# Fitting a nanobody to a VapC toxin

The target was a VapC family toxin from an alphaproteobacterial type II toxin-antitoxin system. The site spanned several helical segments and adjoining loops.

Target sequence: MIVVDTSVWIDFIRAGGRASIEPFAELSEQLLLHDFVVGELALGNFRDRRSAFRKLAGVFPAPTASTRIVRELIETQRLHSTGIGYVDVHLLASTLLVEGGRLWTRDKRLGVVAGRLGIRAEIE

Starting nanobody: QVQLQESGGGLVQAGGSLRLSCAASGSDNNVLKETWYRQAPGKQREWVATMVLGIGPQYASSVEGRFTLSRDNAKNTVYLQMNSLKPEDTAVYYCNLLEGADNYWGQGTQVTVSS

Backbone model:
């Protein structure tokens, strides 16, 4: 199962859903949508918001990690110095909670951290 | 360098209980994720339970309410308490630990539940 970061969704939406079609089409049944990613996308300014969110509604939800897990992850993995945000840490924690979970991101800093944790998806 | 030893398997009658242990040696006590899998003869390996940083265990629907994950940080050991065992729980149980971007596996422990 693949947790999809906001950066990937933004690129998909900006390209009208075409530039990333091949990976999304091949992986569509494996994709998980995090509630906090939905929140970040909702703050975005993009065309045809209603169509975009209708497509997102069809994606299976990722689990939301407790703040206890998120805080423990920050401390034990020393994430406070990596330049990633709080939502990014929630994505890492949620990915860890998923059997065989991998995080798909196009953010360099988050990708490095996901790689250090052994949960980075090998997708462009 | 990290080595895992599962133990606590055996033969038990349906409705009975077993406690599996997964002891880690060579670990710096920096385990990120602990997972139990099982594999019955002729079947694919199946996810059973996961715990992240010793917190918030999650279970496969087939075992939820009957199995409990826990961790003893002092002993660097993960436990799977298995209650109300059924014949379909018969399998080799494997422990997997994620540490330092690497997954480590034990050799497995046999659980046999007789009717």
């Amino acid at each position: 199962m693949i947790v999809v970061d906001t950066s990937v969704w933004i690129d998909f939406i900006r390209a009208g859903g075409r530039a990333s079609i091949e990976p999304f089409a091949e992986l569509s049944e494996q994709l998980l949508l995090h509630d906090f990613v939905v929140g970040e996308l909702a703050l975005g300014n993009f065309r045809d918001r209603r169509s975009a969110f209708r497509k997102l509604a069809g994606v299976f939800p990722a689990p939301t990690a407790s703040t206890r897990i998120v805080r423990e992850l920050i401390e034990t993995q020393r994430l406070h110095s990596t330049g990633i945000g709080y939502v990014d840490v929630h994505l890492l924690a949620s990915t860890l909670l998923v059997e065989g979970g991998r995080l798909w991101t196009r953010d360099k800093r988050l990708g490095v951290v996901a790689g250090r944790l052994g949960i980075r998806a090998e997708i462009e | 360098q990290v080595q895992l030893q599962e133990s606590g398997g055996g033969l038990v009658q349906a409705g009975g209980s077993l406690r599996l242990s997964c002891a880690a040696s060579g670990s710096d006590n920096n385990v990120l994720k602990e997972t139990w899998y099982r594999q019955a003869p002729g079947k694919q390996r199946e996810w059973v339970a996961t715990m992240v940083l010793g917190i918030g265990p999650q279970y496969a629907s087939s075992v939820e309410g009957r199995f409990t994950l826990s961790r003893d940080n002092a002993k660097n050991t993960v436990y799977l308490q298995m209650n109300s065992l059924k014949p379909e729980d018969t399998a080799v149980y494997y422990c997997n630990l994620l540490e330092g971007a690497d997954n480590y596996w034990g050799q497995g422990t046999q659980v046999t539940v007789s009717s």

All structures and binding effects here are computed estimates that experiments would have to confirm. Numbering is sequential along each chain, and substitutions are always in the binder.

## The CDR loops and the target's leucines

The first candidate was Thr50Val + Ala101Thr. Thr50 in CDR2 had grazed target Leu96, and Ala101 in CDR3 the target's Gly115 to Gly118 stretch. Against the starting design, predicted binding gave a large advantage to the start. No reliable pose emerged, so contacts could not explain the loss.

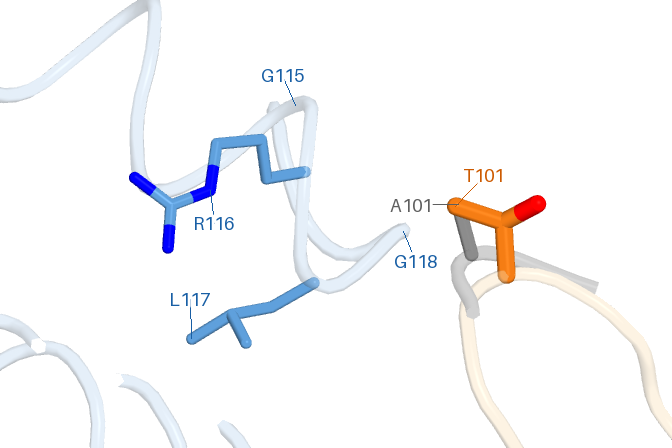
Ala101Thr beside target Gly115 to Gly118, with the old side chain gray, the new one orange and target residues blue. Only one of the repeated predictions is pictured each time, with dashes for its possible hydrogen bonds; the text follows the consensus of the predictions, so the two can differ.

Leu32Lys + Leu53Arg replaced leucines that had rested on target Gln77, Leu96 and Leu117, and on target Glu72 and Leu73, respectively. The short version: likely much worse binding. The binder could not be placed confidently, plausibly because burying charges against leucines is costly.

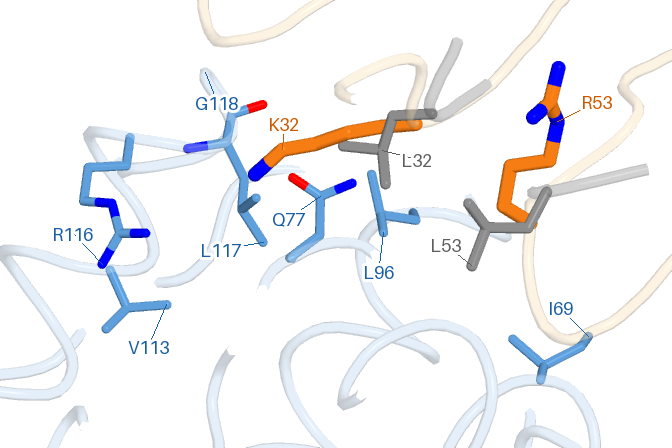
Leu32Lys + Leu53Arg with target Ile69, Gln77, Leu96 and Leu117.

Next I looked at Leu32Tyr + Gly100Lys, changing that same CDR1 leucine and a glycine that had brushed target Arg116. The predicted call was sharply reduced binding, with no dependable pose. Tyrosine may have been too bulky, or lysine repelled by the arginine.

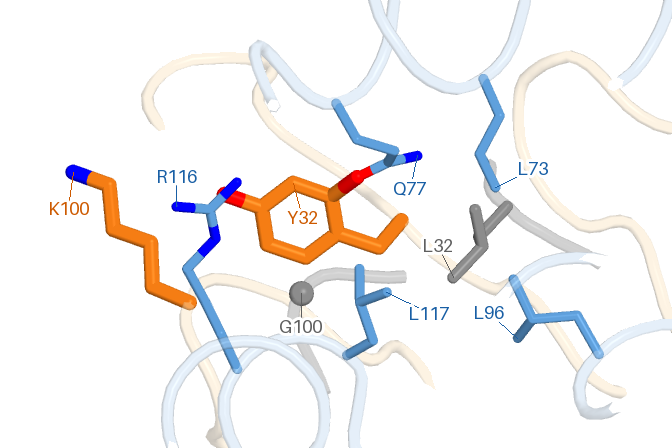
Leu32Tyr + Gly100Lys with target Gln77, Leu96, Arg116 and Leu117.

Leu53Asn + Ala101Leu altered the contact with target Glu72 and Leu73 and the light touch around target Arg116. Carrying both, the nanobody was probably a far weaker binder than the running best. Its placement was uncertain; polar asparagine may have covered target Leu73 poorly.

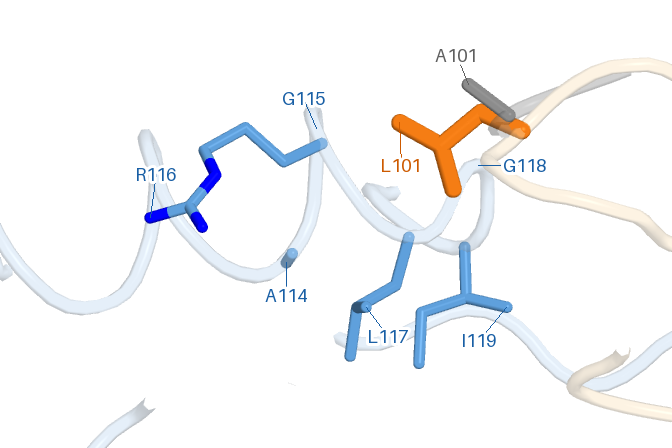
Ala101Leu beside target Ala114 to Ile119.

In Lys33Tyr + Gln58Met, the original lysine had leaned on target Leu96 and hydrogen-bonded to the backbone of target Leu96 and Val98, while the glutamine had met target Leu97. With these substitutions, binding was likely to be much poorer. No convincing complex formed, perhaps because tyrosine could not reproduce lysine's backbone bonds.

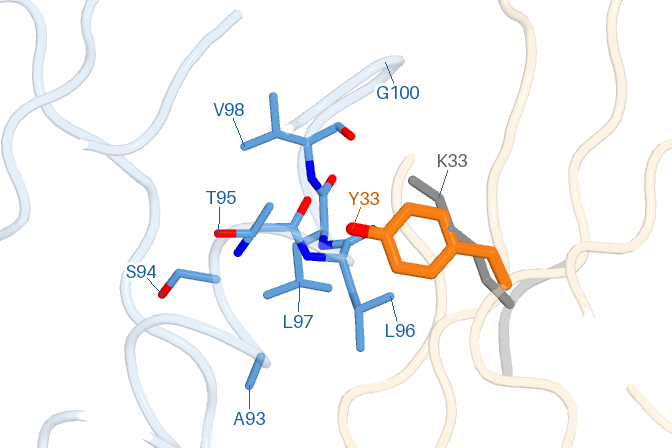
Lys33Tyr with target Thr95, Leu96, Leu97 and Val98.

Leu53Pro + Gly100Lys revisited the residues facing target Glu72 and Leu73, and target Arg116. This variant's computed binding was far weaker than that of the running best, and its pose was unresolved. Proline could have distorted CDR2, although the lysine was also a suspect.

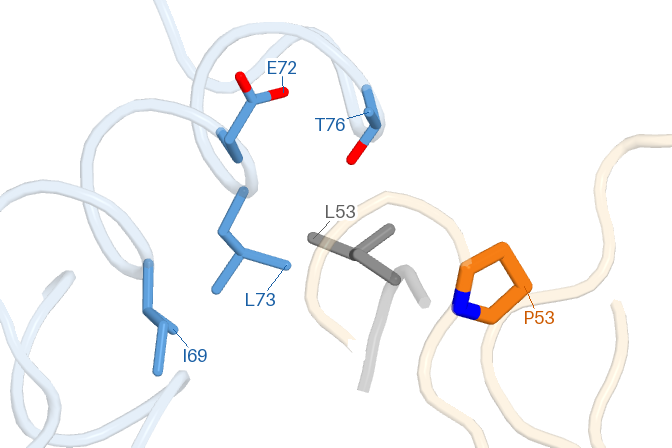
Leu53Pro with target Ile69, Glu72, Leu73 and Thr76.

## CDR2, CDR1 and the helix from target Arg68 to Gln77

Ile55Leu + Ala101Pro changed an isoleucine lying against target Arg68, Ile69 and Glu72, and the alanine skimming target Gly115 to Gly118. Versus the running best, the predicted advantage went to the variant, and both substitutions were carried forward. Leu55 kept target Arg68 and Ile69, binder Val52 gained target Ile69, and Pro101 still touched only lightly. Leucine's different branching may have suited the helix, or proline may have steadied CDR3.

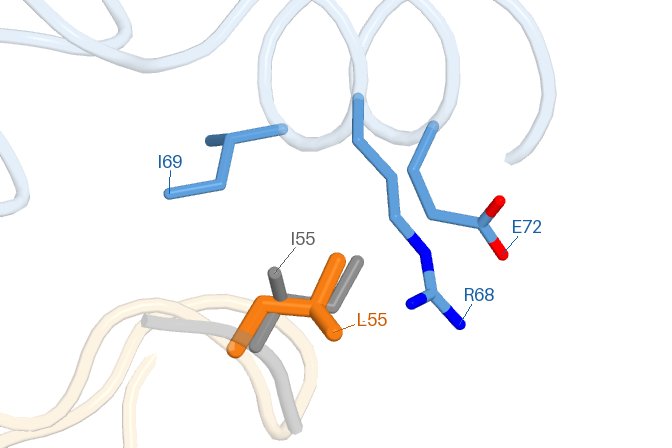
Ile55Leu with target Arg68, Ile69 and Glu72.

Val52Tyr + Leu55Val followed. Val52 had sat on target Ile69, Leu96 and Leu97, and Leu55 on target Arg68 and Ile69. In short, binding was likely far worse. Without a trustworthy pose, I could only infer that tyrosine crowded a snug hydrophobic patch or that valine fell short of the helix.

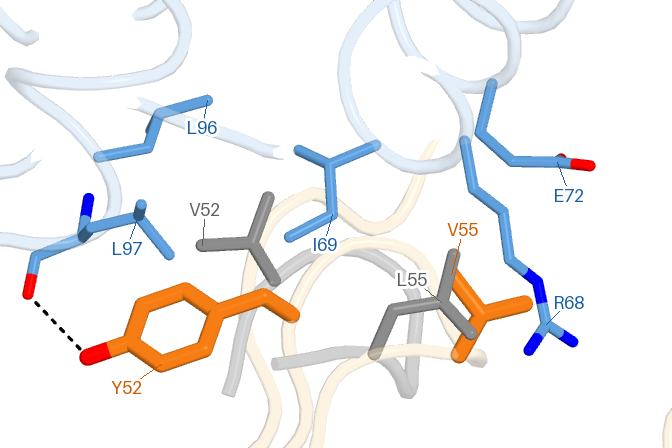
Val52Tyr + Leu55Val with target Arg68, Ile69, Leu96 and Leu97.

Asn30His + Gly56Lys involved two glancing contacts, the asparagine's with target Thr76 and Gln77 and the glycine's with target Ile69 and Leu97. The predicted call was essentially no effect, so neither was kept. His30 made a backbone hydrogen bond to target Gln77, Lys56 found no steady partner, and binder Val52 lost target Ile69. Small gains and losses may have cancelled.

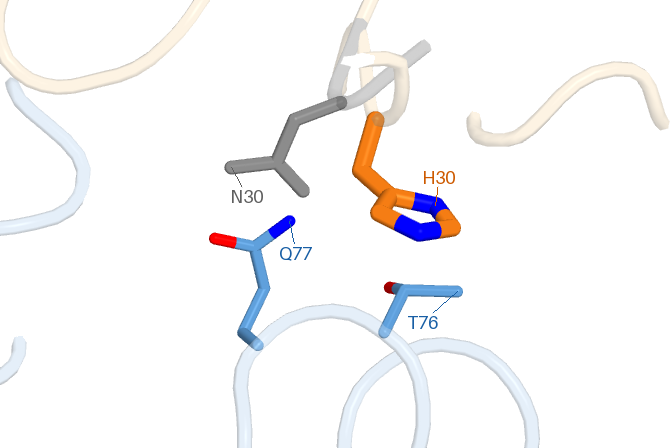
Asn30His with target Thr76 and Gln77.

Asn29Leu + Val31Pro replaced two CDR1 residues without lasting target contacts. Carrying them, the binder was probably much weaker than the running best. It had no reliable placement, and no lost side-chain contact explained that. Proline might have bent the backbone that presents binder Leu32 and Lys33.

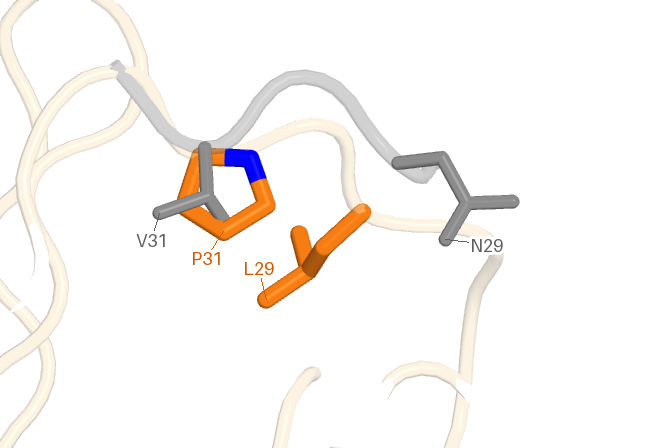
Asn29Leu + Val31Pro, with no target residue close enough to draw.

Gly56Lys + Asp102Asn changed the glycine near target Ile69 and Leu97 and a CDR3 aspartate with no regular contact. With this pair, binding was likely to be comparable, and the running best stayed. Neither new residue engaged the target. Binder Val52 again lost target Ile69, suggesting that contact was dispensable.

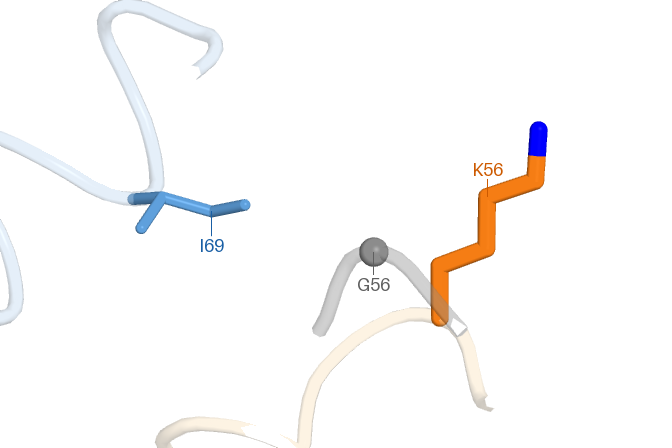
Gly56Lys with target Ile69.

## Around target Leu96 and Leu117

In Leu55Ile + Gly100Val, the leucine had contacted target Arg68 and Ile69, and the glycine had skimmed target Arg116 and Leu117. Modelled binding was far weaker than that of the running best. Yet Ile55 regained target Glu72 and Val100 settled against target Leu117, so the contacts did not explain it. Both replacements tried for binder Gly100 accompanied large losses, hinting that CDR3 needed glycine's flexibility, though neither was tested alone.

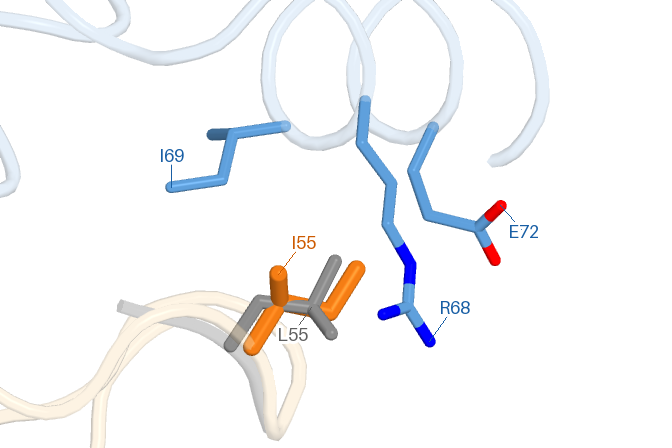
Leu55Ile with target Arg68, Ile69 and Glu72.

Lys33Glu + Gly56Glu put acids in place of the lysine bonded to target Leu96 and Val98 and the glycine beside target Ile69 and Leu97. The predicted advantage lay heavily with the running best. No clear pose remained, possibly because glutamate cannot donate hydrogen bonds to backbone carbonyls as lysine does.

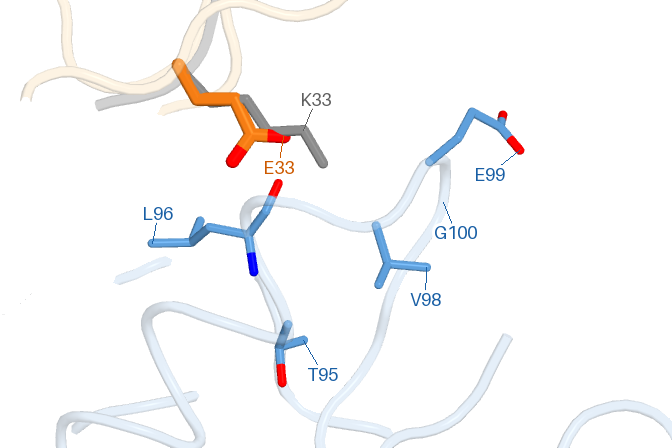
Lys33Glu with target Leu96, Val98 and Glu99.

Gly56Lys + Pro101Ser changed that glycine again, along with the proline grazing target Gly115 to Gly118. The short version: likely worse binding. Ser101 added a backbone-to-backbone hydrogen bond with target Arg116, Lys56 stayed unengaged, and binder Val52 lost target Ile69. Since Gly56Lys had appeared in two neutral candidates, losing proline's rigidity seemed the likelier cause.

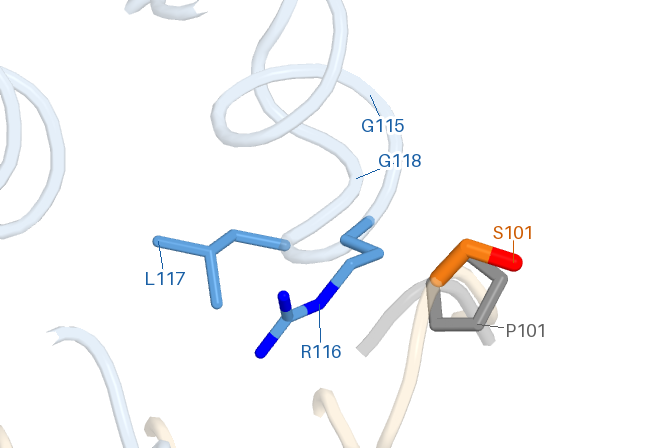
Pro101Ser beside target Gly115 to Gly118.

Then came Leu32Met + Val52Thr. Both old residues had touched target Leu96, with the leucine also reaching target Gln77 and Leu117, and the valine target Ile69 and Leu97. The predicted call was greatly reduced binding, without a credible pose. Even similar-sized replacements may have been unsuitable here, as methionine is more flexible and threonine brings a hydroxyl to a nonpolar surface.

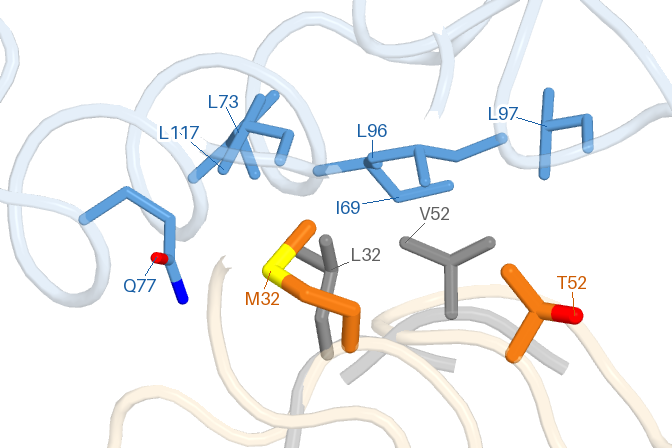
Leu32Met + Val52Thr with target Ile69, Leu96, Leu97 and Leu117.

## The rim of the interface

Pro57Leu + Glu99Tyr replaced CDR2 and CDR3 residues that had no consistent target contact. With both made, binding was likely to be better, and this became the running best. Neither new side chain held a contact, and binder Val52 lost target Ile69, leaving the gain unexplained. An indirect effect on loop shape or charge was possible.

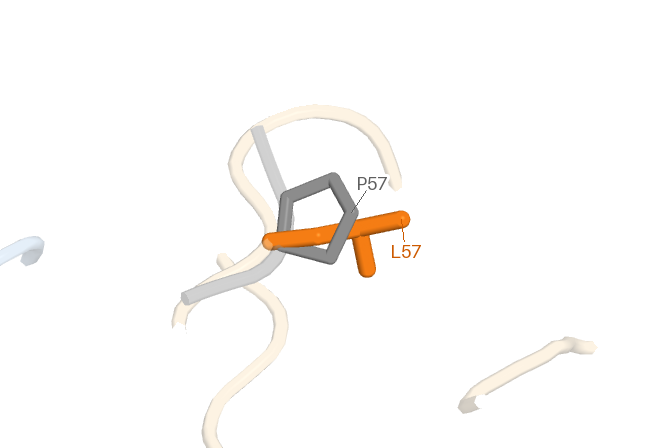
Pro57Leu, with no target residue near enough to show.

In Asn29Glu + Gln58Leu, the asparagine had lacked a stable partner and the glutamine by now only brushed target Leu97. This variant's predicted binding was stronger than that of the running best, and both substitutions were kept. Leu58 pressed against target Leu97, Glu29 grazed target Thr76, and binder Asn30 gained a backbone hydrogen bond to target Gln77. Leucine-to-leucine packing, a better-seated CDR1, or both could have helped.

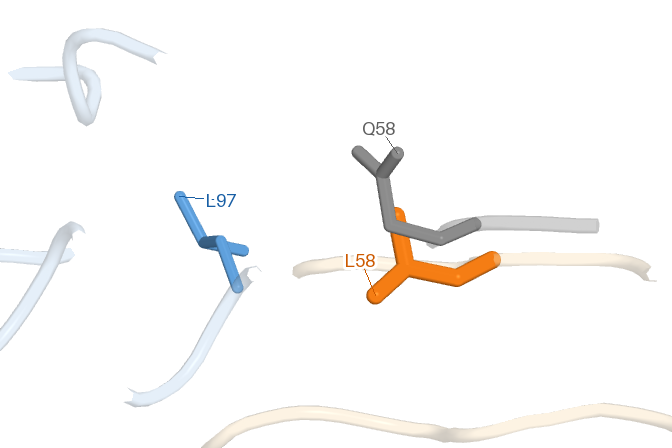
Gln58Leu with target Leu97.

Asp28Val + Asn30His changed an unengaged aspartate and the asparagine that lay on target Thr76 and bonded to target Gln77. Against the running best, predicted binding was a tie, and neither was adopted. Val28 made no steady contact and His30 preserved both interactions, consistent with a backbone bond that depended little on the side chain.

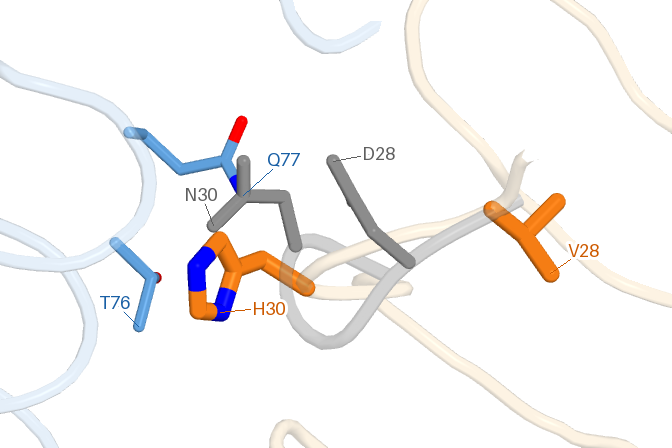
Asp28Val + Asn30His with target Thr76 and Gln77.

## The whole interface

The overall best carried Asn29Glu + Ile55Leu + Pro57Leu + Gln58Leu + Glu99Tyr + Ala101Pro. It was predicted to bind far better than the start, with a confidently modelled interface.

Final sequence: QVQLQESGGGLVQAGGSLRLSCAASGSDENVLKETWYRQAPGKQREWVATMVLGLGLLYASSVEGRFTLSRDNAKNTVYLQMNSLKPEDTAVYYCNLLYGPDNYWGQGTQVTVSS

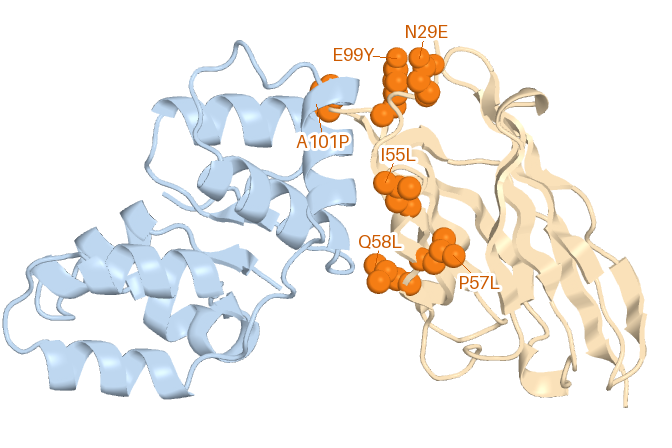
The final complex, with the target pale blue, the binder pale orange and side chains that differ from the start as orange spheres.

The predictions favored aliphatic side chains over the target's hydrophobic surface: binder Leu32 on target Leu96 and Leu117, Val52 on target Leu96 and Leu97, Leu53 on target Leu73, Leu55 around target Ile69, and Leu58 on target Leu97. Polar anchoring came from binder Lys33 bonding to the target backbone, Asn30 making a backbone bond to target Gln77, and framework Tyr37 and Trp47, never varied, bonding to target Glu99. In CDR3, they favored keeping Gly100, followed by Pro101 against target Arg116.

They argued against charged or polar replacements at binder positions 32, 52 and 53, aromatic bulk at 32 or 52, proline at 31 or 53, and losing Lys33. Because every substitution came in a pair, these individual preferences remain inferences.